Reading edits to a minibinder for a TM2 domain-containing protein

The target is a TM2 domain-containing protein from the Terrabacteria group.

Target sequence: MPQNTVSYNTYTANAQKSKITGGILGIFLGMFGVHNFYLGYTGKAVAQLLLTLLSCFMLSPITEIWGLIEGIMILAGSISTDGKGVPLKD

Starting binder: NQEEEEEREERRERKKRIIDIIEELVDIKIEIMEDIIEFIHFLFSKNYNPKLAEEYYNYFQNWLKIRRKIVKEILKFLREELQ

Predicted structure:
């Protein structure tokens, strides 16, 4: 019995993230990096959040566009894994 | 291989529907952002500094125009990929 089967089930069952959830978060809350927090891309998420908050929202158009593009890519299937490499579920 | 062709057509139709849903979600977000920008403009104009409120309004409105252009190009690219 392959040992990878147990590891695969652990990743899939316990931590699998949704493309729909991640994509909607990117489109609507992208300037705070919420979708990247959800997916586990924590470094990127913190950068998006800090750029928005520390600039007093003056850089929020840039972080918003950044998160929007990522949200569209998630829904369109171009981003198909979370920050740990686990495939996103539909 | 007719079954493989049929599955490929169904995937194409699903992708087309996903692109349409993305467009609608983005349109809803833009409408909400316009309302928020106008509300903040009103509050700042009445309660703080009208000249600064006008500058922020123009700044964020210009970025919304850029966002619309970027979304239009991304959706055009995704739809052309279906061809």
């Amino acid at each position: 019995m392959p040992q990878n089967t147990v590891s695969y089930n652990t990743y899939t069952a316990n931590a699998q993230k949704s493309k729909i959830t991640g994509g909607i978060l990117g489109i609507f809350l992208g300037m705070f990096g919420v979708h990247n927090f959800y997916l586990g891309y924590t470094g990127k998420a913190v950068a998006q959040l800090l750029l928005t908050l520390l600039s007093c929202f003056m850089l929020s158009p840039i972080t918003e566009i950044w998160g929007l593009i990522e949200g569209i890519m998630i829904l369109a299937g171009s981003i198909s894994t979370d920050g740990k490499g686990v495939p996103l579920k539909d | 291989n007719q079954e493989e062709e049929e599955e490929r057509e169904e995937r194409r139709e699903r992708k087309k529907r996903i692109i349409d849903i993305i467009e609608e979600l983005v349109d809803i977000k833009i409408e909400i952002m316009e309302d928020i920008i106008e509300f903040i403009h009103f509050l700042f104009s009445k309660n703080y500094n009208p000249k600064l409120a006008e500058e922020y309004y123009n700044y964020f409105q210009n970025w919304l125009k850029i966002r619309r252009k970027i979304v239009k190009e991304i959706l055009k690219f995704l739809r052309e990929e279906l061809q």

All structures and binding changes here are computed from modelled interfaces, and none is measured.

What does I18→F do in the first helix of the starting binder, our initial working design?

Prediction: It is expected to be harmful. I18 only grazes target L75, and the mutant cannot be placed reliably on the target. A rigid ring may be too bulky for this edge of the interface.

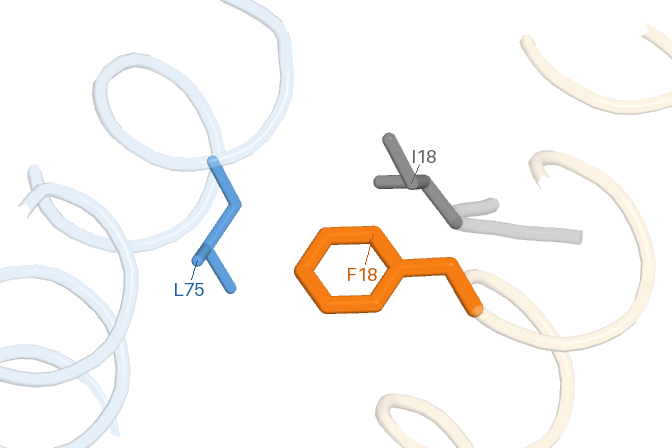
I18→F near target L75, with the old side chain gray, the new one orange and target residues blue. Throughout, dashed lines are the polar contacts of just the one model drawn; the description keeps to bonds found in a majority of the models.

How does I70→N, in the binder's second helix, fare?

Prediction: This edit is predicted to be very harmful. I70 rests against target I65, whereas the mutant has no dependable bound arrangement. A polar amide is probably a poor partner for that hydrocarbon surface.

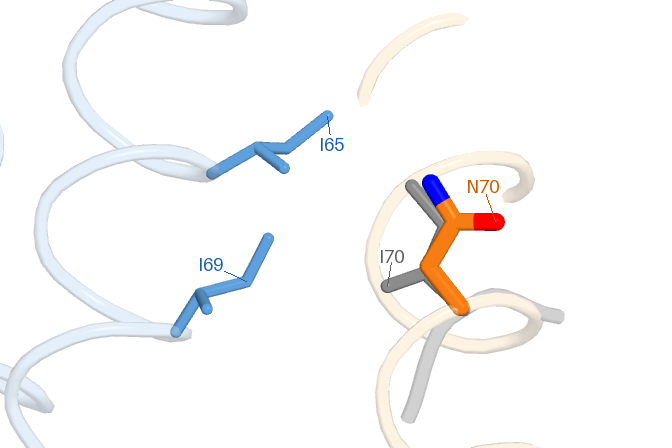
I70→N, overlaid on the working design's pose, with target I65 and I69.

What follows from W63→Y in the same helix?

Prediction: The modelled effect is very harmful. W63 covers target P61, I62 and I65, but with tyrosine the docking becomes uncertain. The patch seems to need tryptophan's broad double ring.

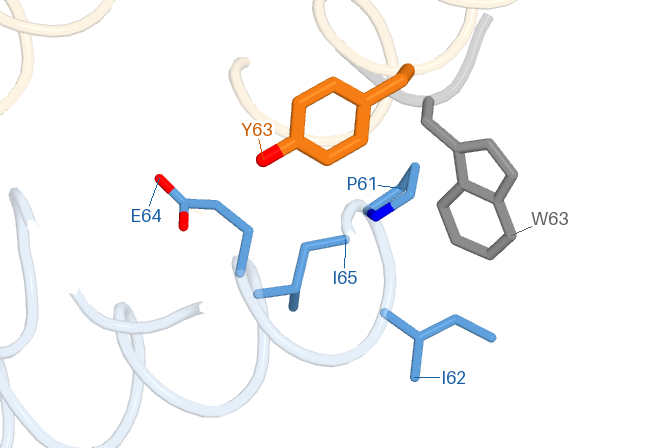
W63→Y with target P61, I62, E64 and I65.

What happens with K29→L in the first helix?

Prediction: It is computed to be very harmful. K29 lies against target F28, hydrogen-bonds to the backbone of target I27 and F28, and forms a salt bridge with target E64. Leucine offers neither charge nor a side-chain hydrogen-bond donor, and no convincing complex emerges.

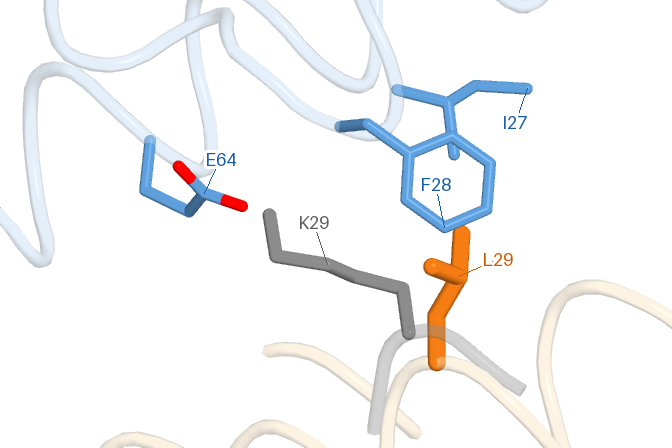
K29→L, overlaid on the working design's pose, with target I27, F28 and E64.

And K29→A?

Prediction: This too is predicted to be very harmful, again without a reliable placement. Since small and large nonpolar replacements both fare badly, the likely cause is the loss of lysine's charged tip.

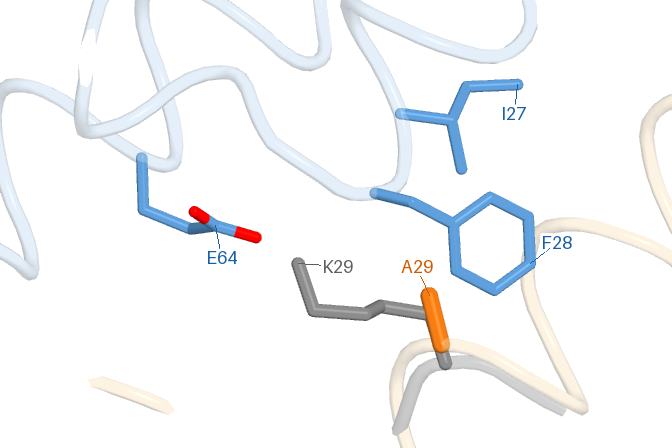
K29→A, overlaid on the working design's pose, with target I27, F28 and E64.

How does I74→L in the second helix compare?

Prediction: The swap is expected to be harmless, with no clear gain. I74 meets target I72, and leucine also reaches target L68 and I69. Touching more residues need not improve a design, and I74 stays.

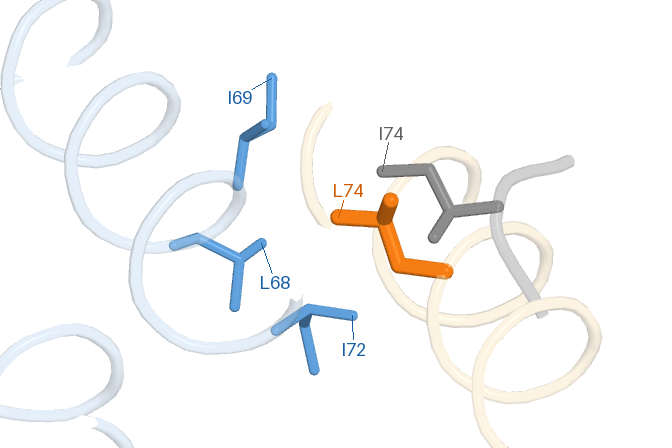
I74→L with target L68, I69 and I72.

What is the effect of F60→Y in the second helix?

Prediction: It is predicted to be very helpful, and this mutant becomes the working design. The ring still sits against target P61, while the new hydroxyl hydrogen-bonds to the backbone of F57 in a target loop, plausibly explaining the gain. Elsewhere, binder V26 replaces V71 against target L68, binder R67 reaches target I65, and binder K29 loses its bond to target I27.

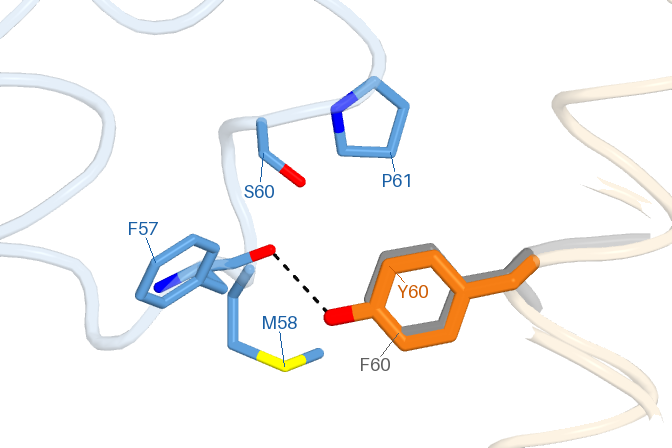
F60→Y with target F57, M58, S60 and P61.

What does Y60→S then do?

Prediction: The computed outcome is very harmful. Serine loses both the bond to target F57 and the contact with P61, although binder Y59 now touches that proline. A hydroxyl apparently needs the ring to carry it within reach, so Y60 stays.

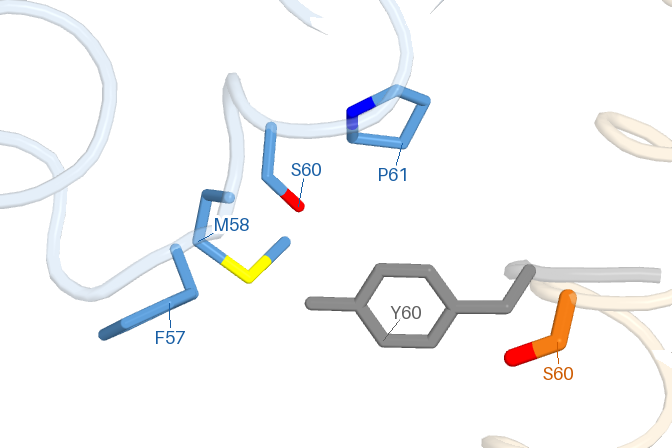
Y60→S with target F57, M58, S60 and P61.

How does R67→N in the second helix turn out?

Prediction: It is modelled as helpful and joins the working design. Arginine touches target E64, I65 and L68, while asparagine keeps only I65. Meanwhile, binder K29 regains its backbone bond to target I27 and settles against I27 and E64. Removing a long, positive neighbour may let the lysine sit better.

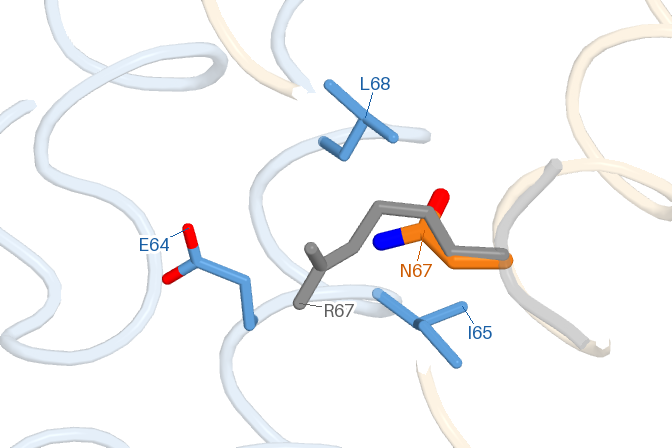
R67→N with target E64, I65 and L68.

What about I28→F in the binder's first helix?

Prediction: This is predicted to be harmless but neutral, and it is not kept. Either side chain leans on the target's own F28. Binder I32 loses touch with that ring in the mutant, and the extra bulk brings no evident benefit.

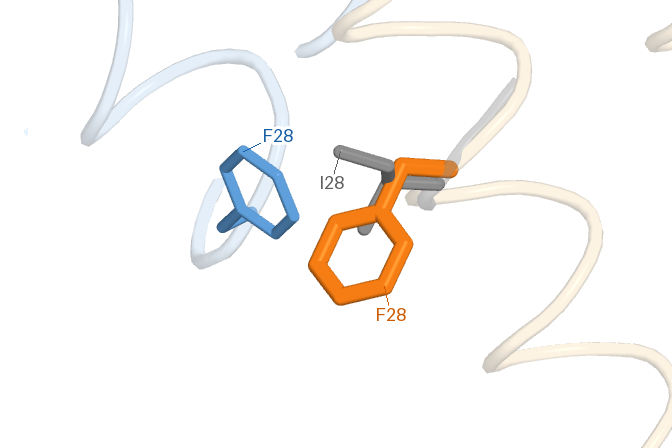
Binder edit I28→F with target F28.

Where does L78→I, near the end of the second helix, lead?

Prediction: The mutant is expected to be very harmful to binding. L78 contacts target A76, whereas isoleucine only brushes target I72. Binder K29 also loses its backbone bond to target F28. Branching close to the backbone may leave isoleucine poorly shaped to reach A76.

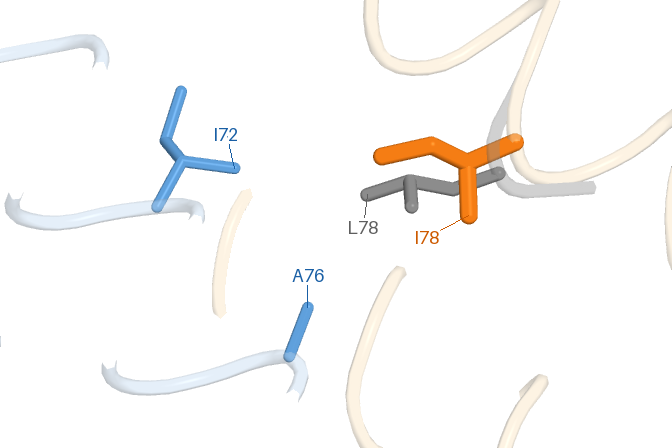
L78→I with target I72 and A76.

What comes of I70→L?

Prediction: The edit is computed to be harmless, leaving the design about level, so I70 remains. The contact shifts from target I65 to I69. Together with the asparagine mutant, this suggests that nonpolar character matters here more than exact shape.

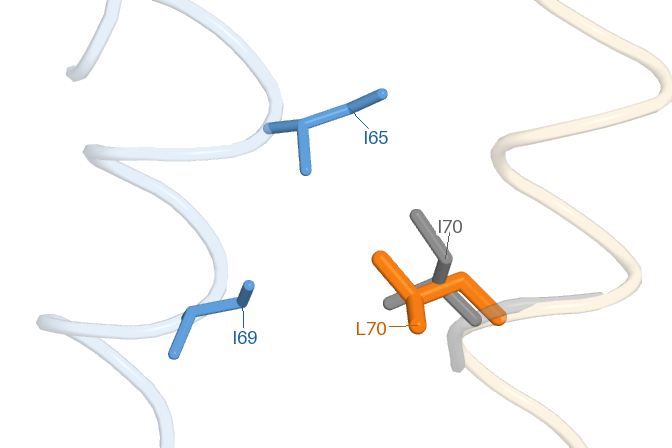
I70→L with target I65 and I69.

How does the binder respond to I28→V?

Prediction: The modelled change is harmless and offers no advantage. Valine still meets target F28, though binder I32 no longer does. This position seems to accept nonpolar side chains of varied size, and I28 is retained.

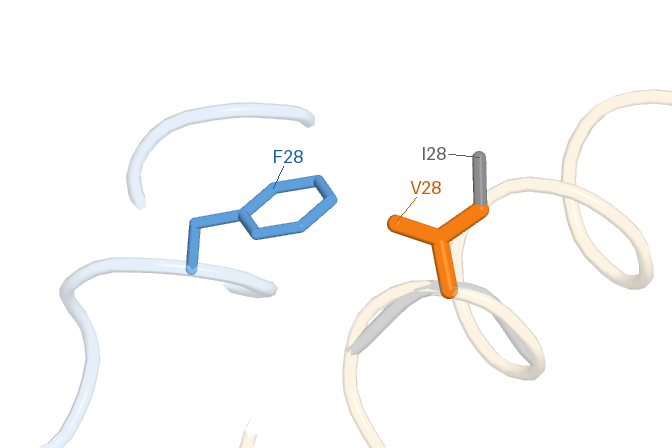
Binder edit I28→V with target F28.

What does V26→F do in the first helix?

Prediction: It is predicted to be very harmful. V26 fits against target I27 and I72, and the mutant yields no trustworthy docking. A phenyl ring probably crowds the space between them.

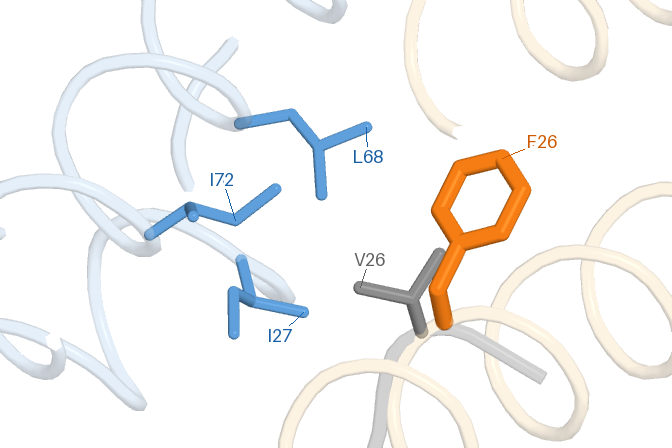
V26→F, overlaid on the working design's pose, with target I27, L68 and I72.

How does L78→Y fare?

Prediction: This edit is expected to be helpful and is carried forward. Tyrosine keeps leucine's contact with target A76, adds target I72, and hydrogen-bonds to S78 in a target loop. Its length and polar tip seem suited to a spot where nonpolar helix surface meets a polar residue. Binder V71 also regains target L68, while K29 gives up its bond to target I27.

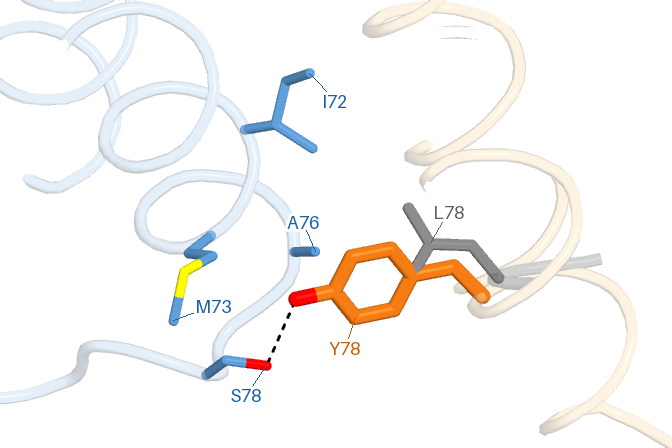
Binder edit L78→Y with target I72, M73, A76 and S78.

What results from M33→F in the first helix?

Prediction: It is modelled as harmless, with no net change, and M33 stays. Both side chains touch target E64, and the ring adds target M31. That may be offset by binder K29 losing its bond to target F28 and binder W63 losing target I62.

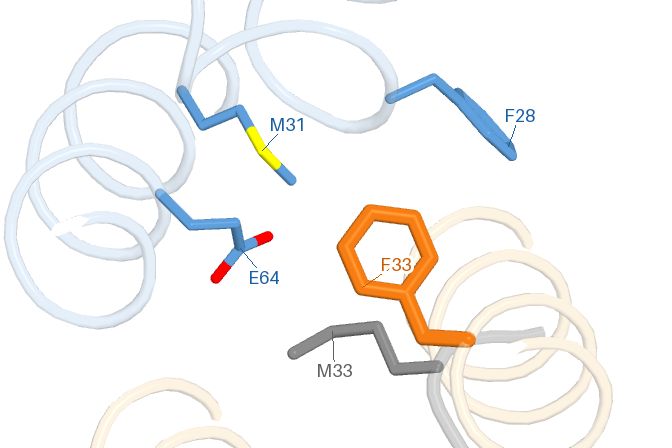
M33→F with target F28, M31 and E64.

What does I74→L do in the current working design?

Prediction: It is again predicted to be harmless, and again not adopted. Both isomers now lie against target I69 and I72, so they appear interchangeable on this nonpolar surface.

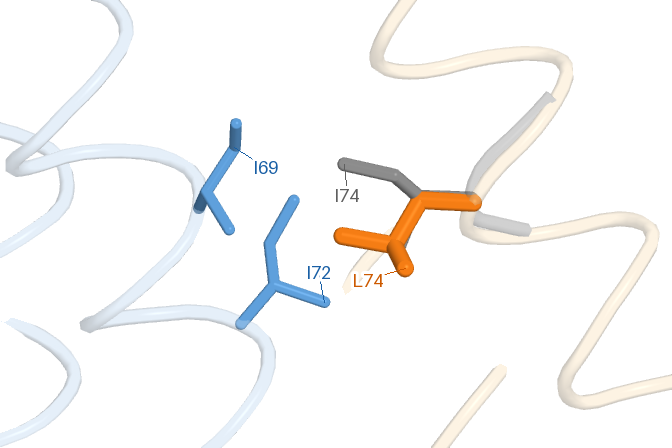
I74→L with target I69 and I72.

What is the effect of D35→K in the first helix?

Prediction: The charge reversal is computed to be harmful and is dropped. Neither residue makes lasting contact with the target, and the mutant even gains binder V26 and K29 contacts with target I27. The contacts do not explain this result.

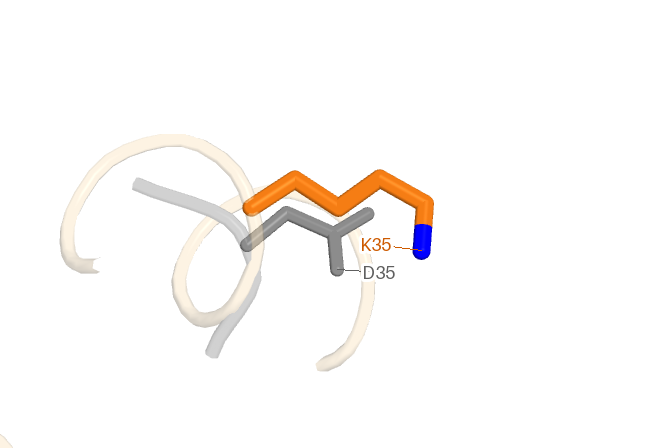
D35→K, with no target residue close enough to be drawn.

The best design overall carries F60→Y + R67→N + L78→Y. Its interface is modelled with confidence, and it is predicted to bind far better than the starting binder.

Final binder: NQEEEEEREERRERKKRIIDIIEELVDIKIEIMEDIIEFIHFLFSKNYNPKLAEEYYNYYQNWLKINRKIVKEILKFYREELQ

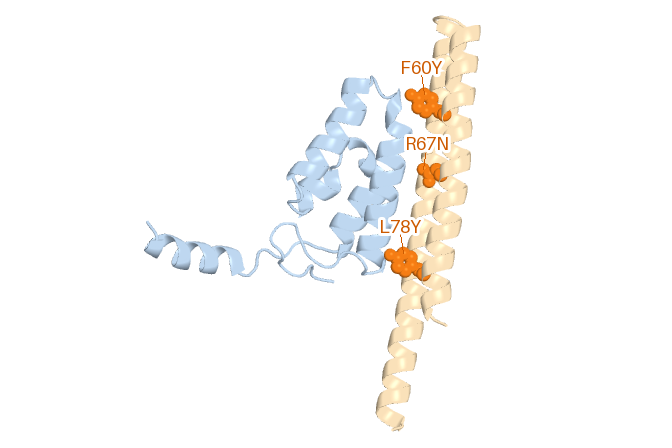
The final complex, with the target pale blue, the binder pale orange and side chains that differ from the start as orange spheres.

The predictions favor a binder that covers this target's nonpolar helical surface and adds well-placed polar bonds. Binder K29 supplies a positive tip for target E64 and the backbone of target F28, and W63 spreads a broad ring over target P61, I62 and I65. Tyrosines at binder positions 60 and 78 pair ring contact with hydrogen bonds to target loops, at F57 and S78. At binder position 67, short, neutral asparagine is preferred to arginine.

Around these, the predictions favor compact valine at binder position 26, isoleucine or leucine at 70 and 74, and a nonpolar side chain at 28, while 33 accepts methionine or phenylalanine. Binder I22, L25, I32, Y59 and V71 also contact the target, but their preferences are untested. The binder edits to avoid are phenylalanine at 18 or 26, nonpolar residues at 29, lysine at 35, serine at 60, tyrosine at 63, asparagine at 70 and isoleucine at 78.